# Mutating a minibinder against a PAAR domain-containing protein

A loop leucine was the landmark of this site on the target, a PAAR domain-containing protein. The 88-residue minibinder gathered around it with its N-terminal loop and helices 1 and 3.

Target sequence: MSIRRVIVIGDRTTHGGTVLQGSHSMTAGGKNIALQGDLVACPLCKGNFPITESSSKMSANGRGVALEGMKTACDAELIASQSLVKAEE

Starting binder: DNHHVVPDYEEGMDDLLATGKDMKRRLKKEKNPKHKKKMKKLLKKIIKVVKQIIKLVKKGYKKNLKKIQRKGLIWFILSNRFYAIVKQ

The two are predicted to dock like this:
Amino acid sequence: MSIRRVIVIGDRTTHGGTVLQGSHSMTAGGKNIALQGDLVACPLCKGNFPITESSSKMSANGRGVALEGMKTACDAELIASQSLVKAEE
Amino acid sequence: DNHHVVPDYEEGMDDLLATGKDMKRRLKKEKNPKHKKKMKKLLKKIIKVVKQIIKLVKKGYKKNLKKIQRKGLIWFILSNRFYAIVKQ
Repeated sequence: MSIRRVIVIGDRTTHGGTVLQGSHSMTAGGKNIALQGDLVACPLCKGNFPITESSSKMSANGRGVALEGMKTACDAELIASQSLVKAEE
Repeated sequence: DNHHVVPDYEEGMDDLLATGKDMKRRLKKEKNPKHKKKMKKLLKKIIKVVKQIIKLVKKGYKKNLKKIQRKGLIWFILSNRFYAIVKQ
């Protein structure tokens, strides 16, 4: 089954980065769920980089939800902090 | 479209309970009486759905998966409405 934990604002990356943005309309545990295009701060790559992948099944305002293991433009992988809300790829 | 939300109440039970505690804390802190009234109404519905989910999980998670998922969607919608008020 191709389901993964959703990413929320404040989640980390494999580069030690931090998700800066999320949807105002969807939350997990009171934290905004991140979408494709949302910015991630990356200290390793020295900048803010958008999330480049998303779920094909779950979206908000035409932008798909980011899931654990998906990547940013600097090739960092997203790490989920919560286990309750998941979505299909 | 959020029809493909797949809540995991077997793995995520701790997060579910923690979310409920956070909602109660935010309701207590809310000073706007219109917001507090709406939040209280939503929280009553959320608590009811959470109790229903817990009962279904205890009866057999895999056997009741479809029912749990349908109630999980209701929980997801209600919780989003609750936190939308908090952000205002």

All structures and binding outcomes here were predicted by computation, and none was measured. Each round tested one mutation against the reference, meaning the best design so far.

## Round 1: asparagine 80 to histidine

Binder Asn80, on helix 3, hydrogen-bonded to the backbone and side chain of target Thr27. Histidine was predicted to destabilize the complex severely. No reliable binding arrangement emerged, perhaps because the ring could not reproduce the amide's bonding geometry.

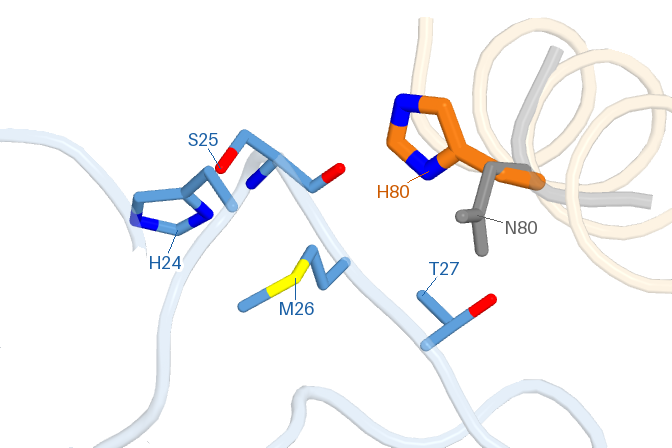
Asparagine 80 to histidine, with the old side chain gray, the new one orange and target residues, including Met26 and Thr27, blue. Dashes in these pictures mark polar contacts in a single prediction; only those that persist from model to model count as bonds in the text.

## Round 2: aspartate 15 to glutamate

On helix 1, binder Asp15 hydrogen-bonded to the backbone of target Ser83. Glutamate left predicted binding about the same and was not kept. It added packing on target Gln82 and Ser83 and bonds to Ser83 and the Leu84 backbone, gains possibly offset by the cost of ordering a longer side chain.

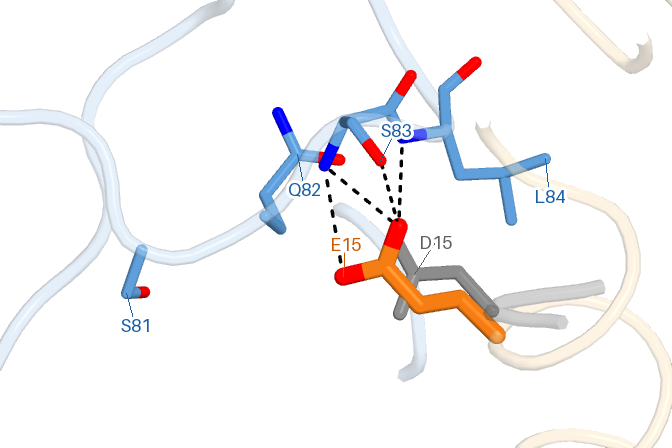
Aspartate 15 to glutamate, beside target Gln82, Ser83 and Leu84.

## Round 3: phenylalanine 76 to threonine

Binder Phe76, on helix 3, rested against target Ile33, Met58 and Val85. The threonine variant was predicted to bind far more weakly. It could not be placed with confidence, and a small, partly polar residue probably covered this hydrophobic patch poorly.

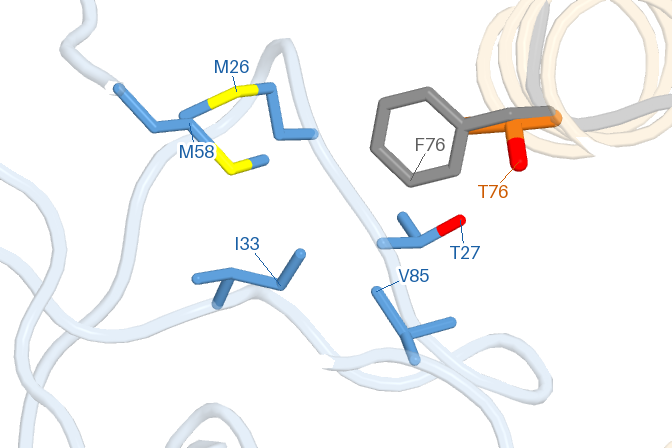
Phenylalanine 76 to threonine, overlaid on the reference pose near target Ile33, Met58 and Val85.

## Round 4: aspartate 8 to valine

In the binder's loop, Asp8 formed a salt bridge with target Lys86 and a backbone hydrogen bond with target Leu84. Valine made little difference to predicted stability, so the reference stood. The backbone bond survived without the bridge. Binder Tyr9 and Glu11 lost contact with target Leu84 and Arg5, respectively, but binder His4 reached target Glu88, which may have compensated.

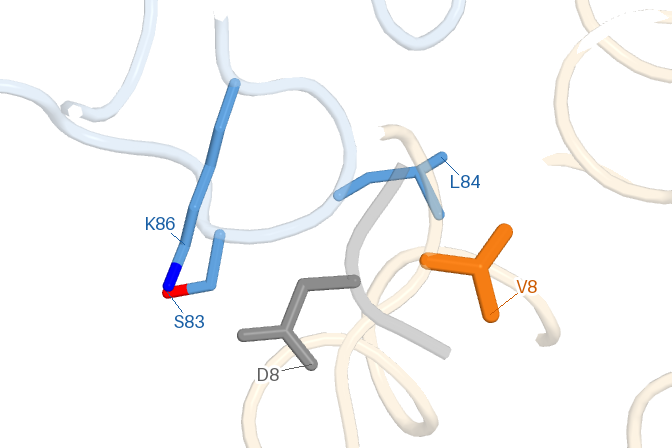
Aspartate 8 to valine, beside target Ser83, Leu84 and Lys86.

## Round 5: phenylalanine 76 to glutamine

Glutamine replaced the binder ring that lay on target Ile33, Met58 and Val85. It was predicted to diminish binding sharply, and the pose became uncertain. Although longer than threonine, glutamine ends in a polar amide, a likely mismatch for these greasy side chains.

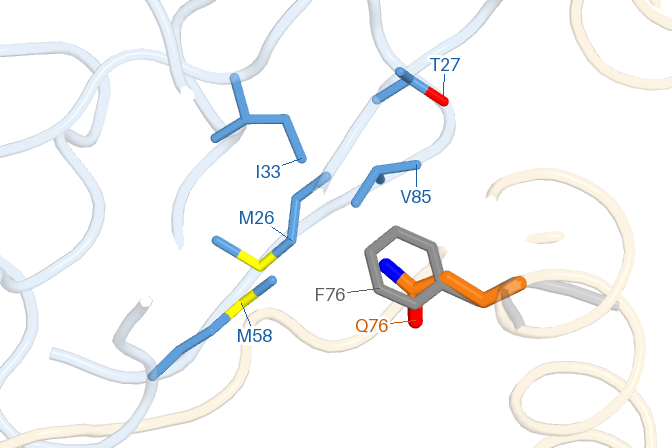
Phenylalanine 76 to glutamine, overlaid on the reference pose near target Ile33, Met58 and Val85.

## Round 6: leucine 16 to serine

Binder Leu16, on helix 1, leaned against target Leu84. Serine was predicted to destabilize the complex greatly. There was no dependable model to inspect, but a small hydroxyl side chain presumably could not replace the packing between leucines.

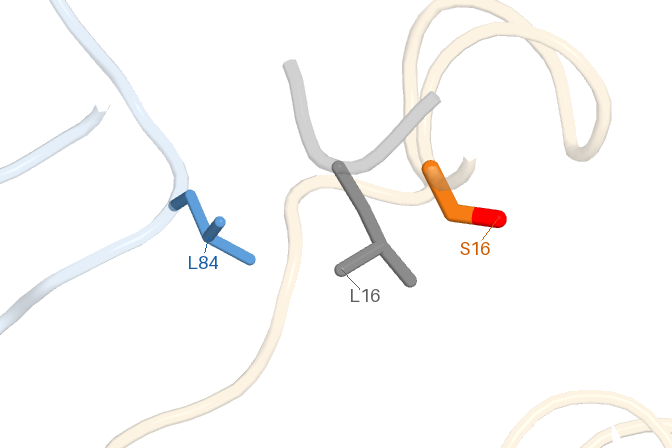
Leucine 16 to serine, overlaid on the reference pose beside target Leu84.

## Round 7: lysine 87 to glutamine

Near the end of helix 3, binder Lys87 hydrogen-bonded to target Asn32. Glutamine was predicted to boost binding greatly, and this variant became the reference. The bond persisted, while binder Trp75 gained contact with target Val85 and binder Tyr83 left target Gly29. A neutral amide may have suited Asn32 better, since it sheds water more cheaply than a charged amine.

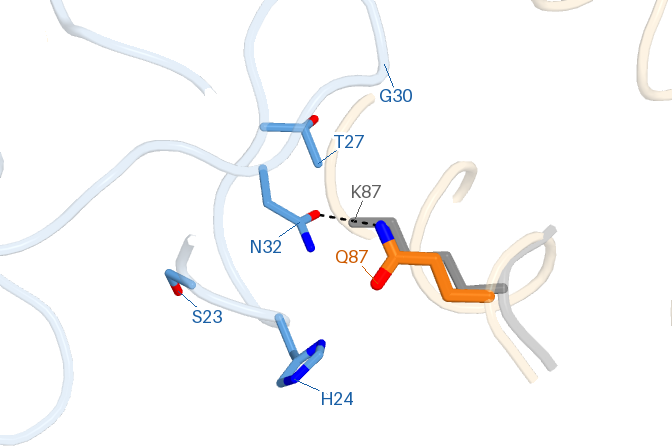
Lysine 87 to glutamine, near target His24, Thr27 and Asn32.

## Round 8: glutamate 11 to glutamine

Glu11, in the binder's loop, formed salt bridges with target Arg5 and Lys86. With glutamine, the binder was predicted to bind much more weakly. The bridges gave way to a hydrogen bond with Lys86, and binder Trp75 lost target Val85. Because the size hardly changed, the missing charge was the likely cause.

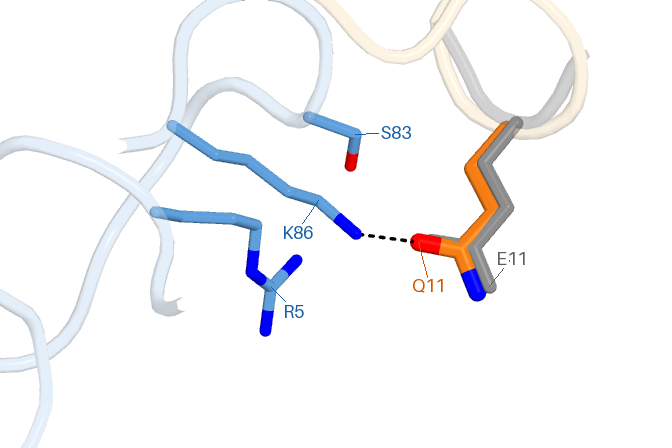
Glutamate 11 to glutamine, near target Arg5, Ser83 and Lys86.

## Round 9: asparagine 80 to serine

In this reference, binder Asn80 touched target Met26 as well as bonding to Thr27. Serine was predicted to diminish binding drastically, leaving no trustworthy pose. Serine can form hydrogen bonds, but it was probably too short to make the same contacts.

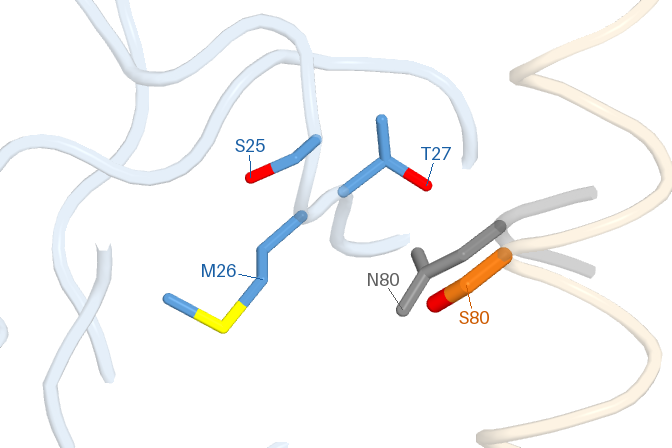
Asparagine 80 to serine, beside target Ser25, Met26 and Thr27.

## Round 10: glutamine 87 to valine

Binder Gln87 carried the hydrogen bond to target Asn32. Valine was predicted to destabilize the complex heavily, and the binder's placement became unclear. Unlike lysine and glutamine, valine lacks both reach and a polar tip, which plausibly explained the loss.

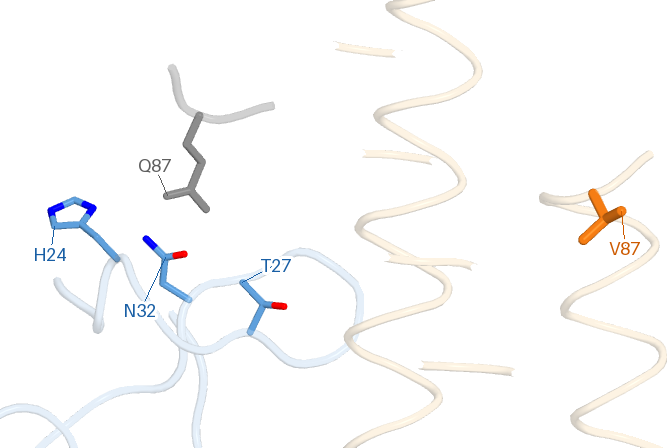
Glutamine 87 to valine, overlaid on the reference pose near target His24, Thr27 and Asn32.

## Round 11: proline 7 to isoleucine

Pro7, in the binder's loop, only grazed target Leu84. Isoleucine was predicted to stabilize the complex and was carried forward. It packed against target Leu84 and Val85, while binder Val6 gained packing on target Lys86 and binder Asp1 made a backbone bond with target Ser59. Fuller hydrophobic coverage seemed the likeliest benefit.

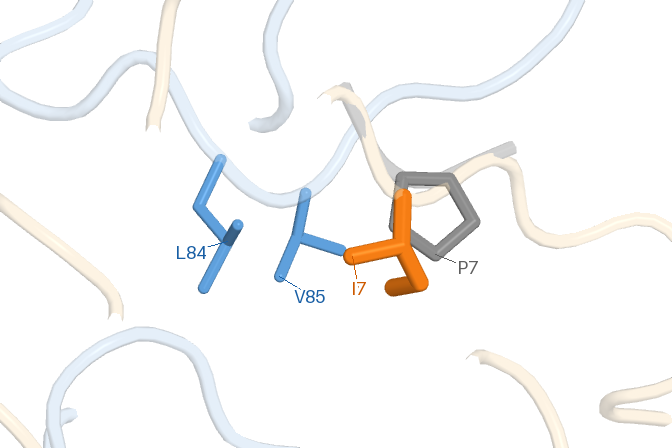
Proline 7 to isoleucine, beside target Leu84 and Val85.

## Round 12: isoleucine 77 to glutamine

Binder Ile77, on helix 3, had no lasting contact with the target. Predicted binding was essentially unchanged with glutamine, which was not adopted. It also stayed off the interface. The bond between binder Asp1 and target Ser59 disappeared, suggesting that it contributed little.

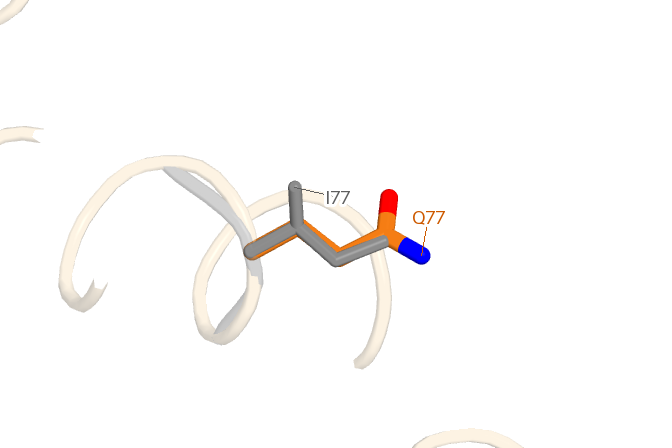
Isoleucine 77 to glutamine, with no target residue close enough to show.

## Round 13: phenylalanine 76 to leucine

Binder Phe76 now touched target Met26 along with Ile33, Met58 and Val85. The leucine variant was predicted to bind far more weakly. Leucine merely brushed target Thr27 and Val85, and among other shifts binder Asn80 lost target Met26. Hydrophobicity alone was apparently insufficient, as all three replacements lacked the ring's breadth.

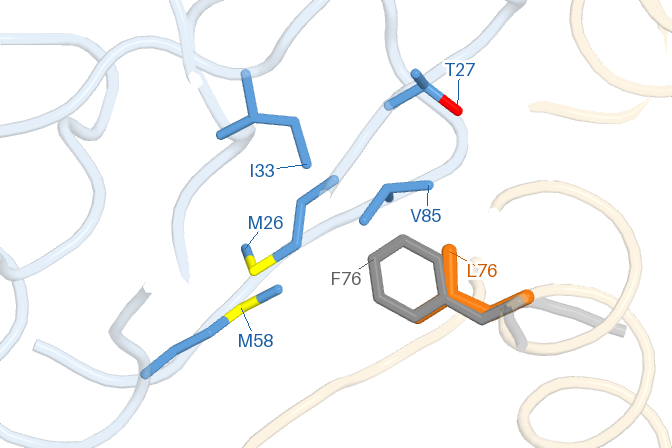
Phenylalanine 76 to leucine, among target Met26, Thr27, Ile33, Met58 and Val85.

## Round 14: asparagine 80 to leucine

Leucine replaced the binder amide that bonded to target Thr27 and touched Met26. It was predicted to diminish binding. It packed against both residues without hydrogen bonds, and binder Phe76 lost target Met26 and Ile33. Together with histidine and serine, this suggested that the position needed both asparagine's size and its polar groups.

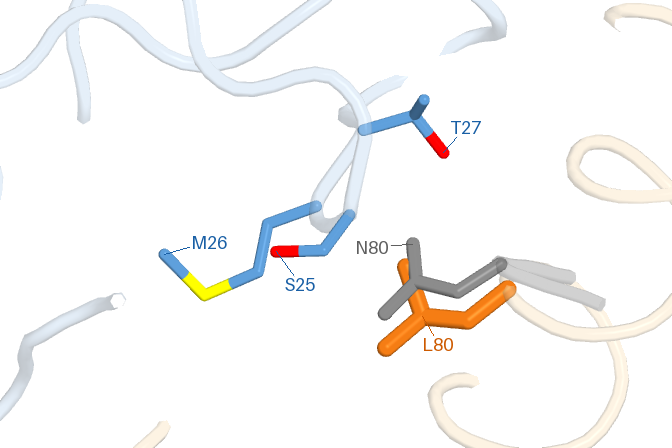
Asparagine 80 to leucine, beside target Ser25, Met26 and Thr27.

## Round 15: tyrosine 83 to arginine

Binder Tyr83, on helix 3, lay against target Thr27 and Gly30. Arginine was predicted to destabilize the complex severely. Yet it kept that packing and added a hydrogen bond to the Gly30 backbone. Binder Asp1 lost its bond, but that had been harmless in round 12, so the contacts did not explain the result.

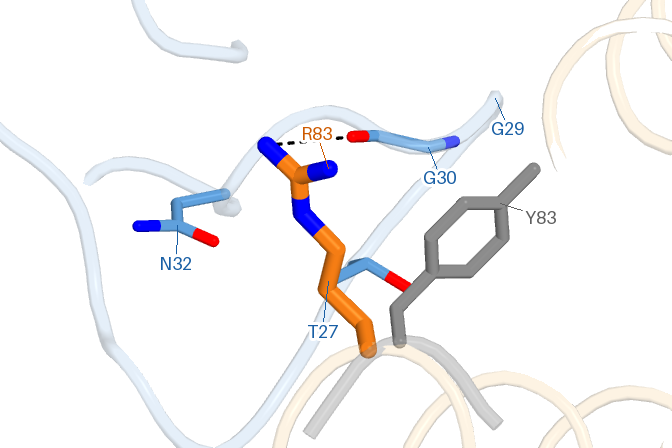
Tyrosine 83 to arginine, near target Thr27, Gly29, Gly30 and Asn32.

## Round 16: tyrosine 9 to proline

Tyr9, in the binder's loop, packed against target Leu84. The proline variant was predicted to bind more tightly and became the reference. Proline scarcely reached Leu84, so direct contacts could not account for the gain. Its restricted backbone may have held the loop in a shape suited to binding.

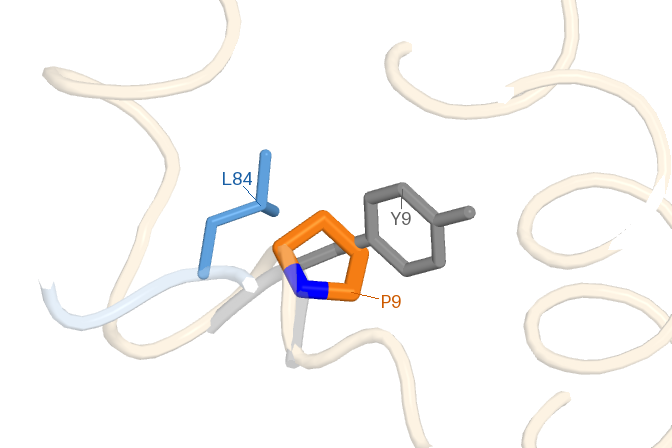
Tyrosine 9 to proline, beside target Leu84.

## Round 17: glutamate 11 to aspartate

Binder Glu11 paired with target Arg5 and Lys86 and touched Ser83. Aspartate was predicted to bind about equally well, so glutamate stayed. The shorter acid preserved those contacts and added packing on Lys86, supporting the inference that charge mattered more than length.

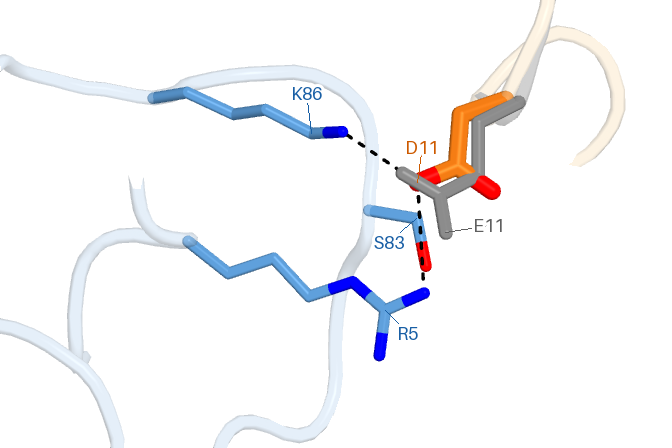
Glutamate 11 to aspartate, near target Arg5, Ser83 and Lys86.

## The final design

The best design combined lysine 87 to glutamine, proline 7 to isoleucine and tyrosine 9 to proline. It was predicted to bind far more tightly than the start, with a confidently modelled interface.

Final sequence: DNHHVVIDPEEGMDDLLATGKDMKRRLKKEKNPKHKKKMKKLLKKIIKVVKQIIKLVKKGYKKNLKKIQRKGLIWFILSNRFYAIVQQ

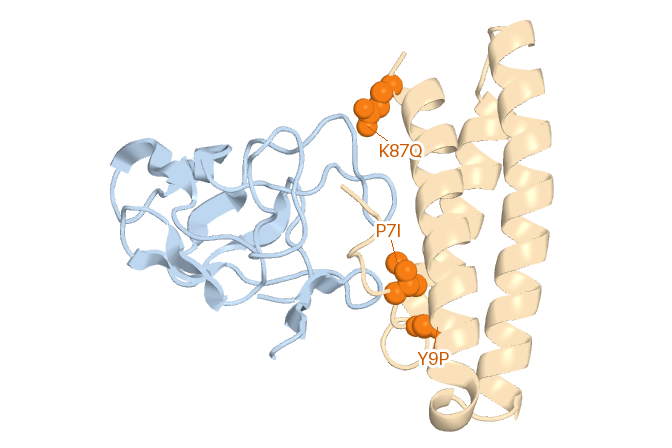
The whole final complex, with the target pale blue, the binder pale orange and side chains that differ from the start as orange spheres.

## What this target wanted from a binder

The predictions favored broad hydrophobic coverage: an aromatic ring at binder position 76 over target Met26, Ile33, Met58 and Val85, plus isoleucine at 7 and leucine at 16 against target Leu84. Around that core, they favored asparagine at binder position 80 for target Thr27, glutamine at 87 for target Asn32, and either acid at 11 for target Arg5 and Lys86.

Elsewhere on the binder, they preferred proline at 9 and tyrosine at 83, for less certain reasons, and tolerated the mutations tried at 8, 15 and 77. They argued against shrinking 16 or 76, neutralizing 11, replacing Asn80, or placing valine at 87 or arginine at 83.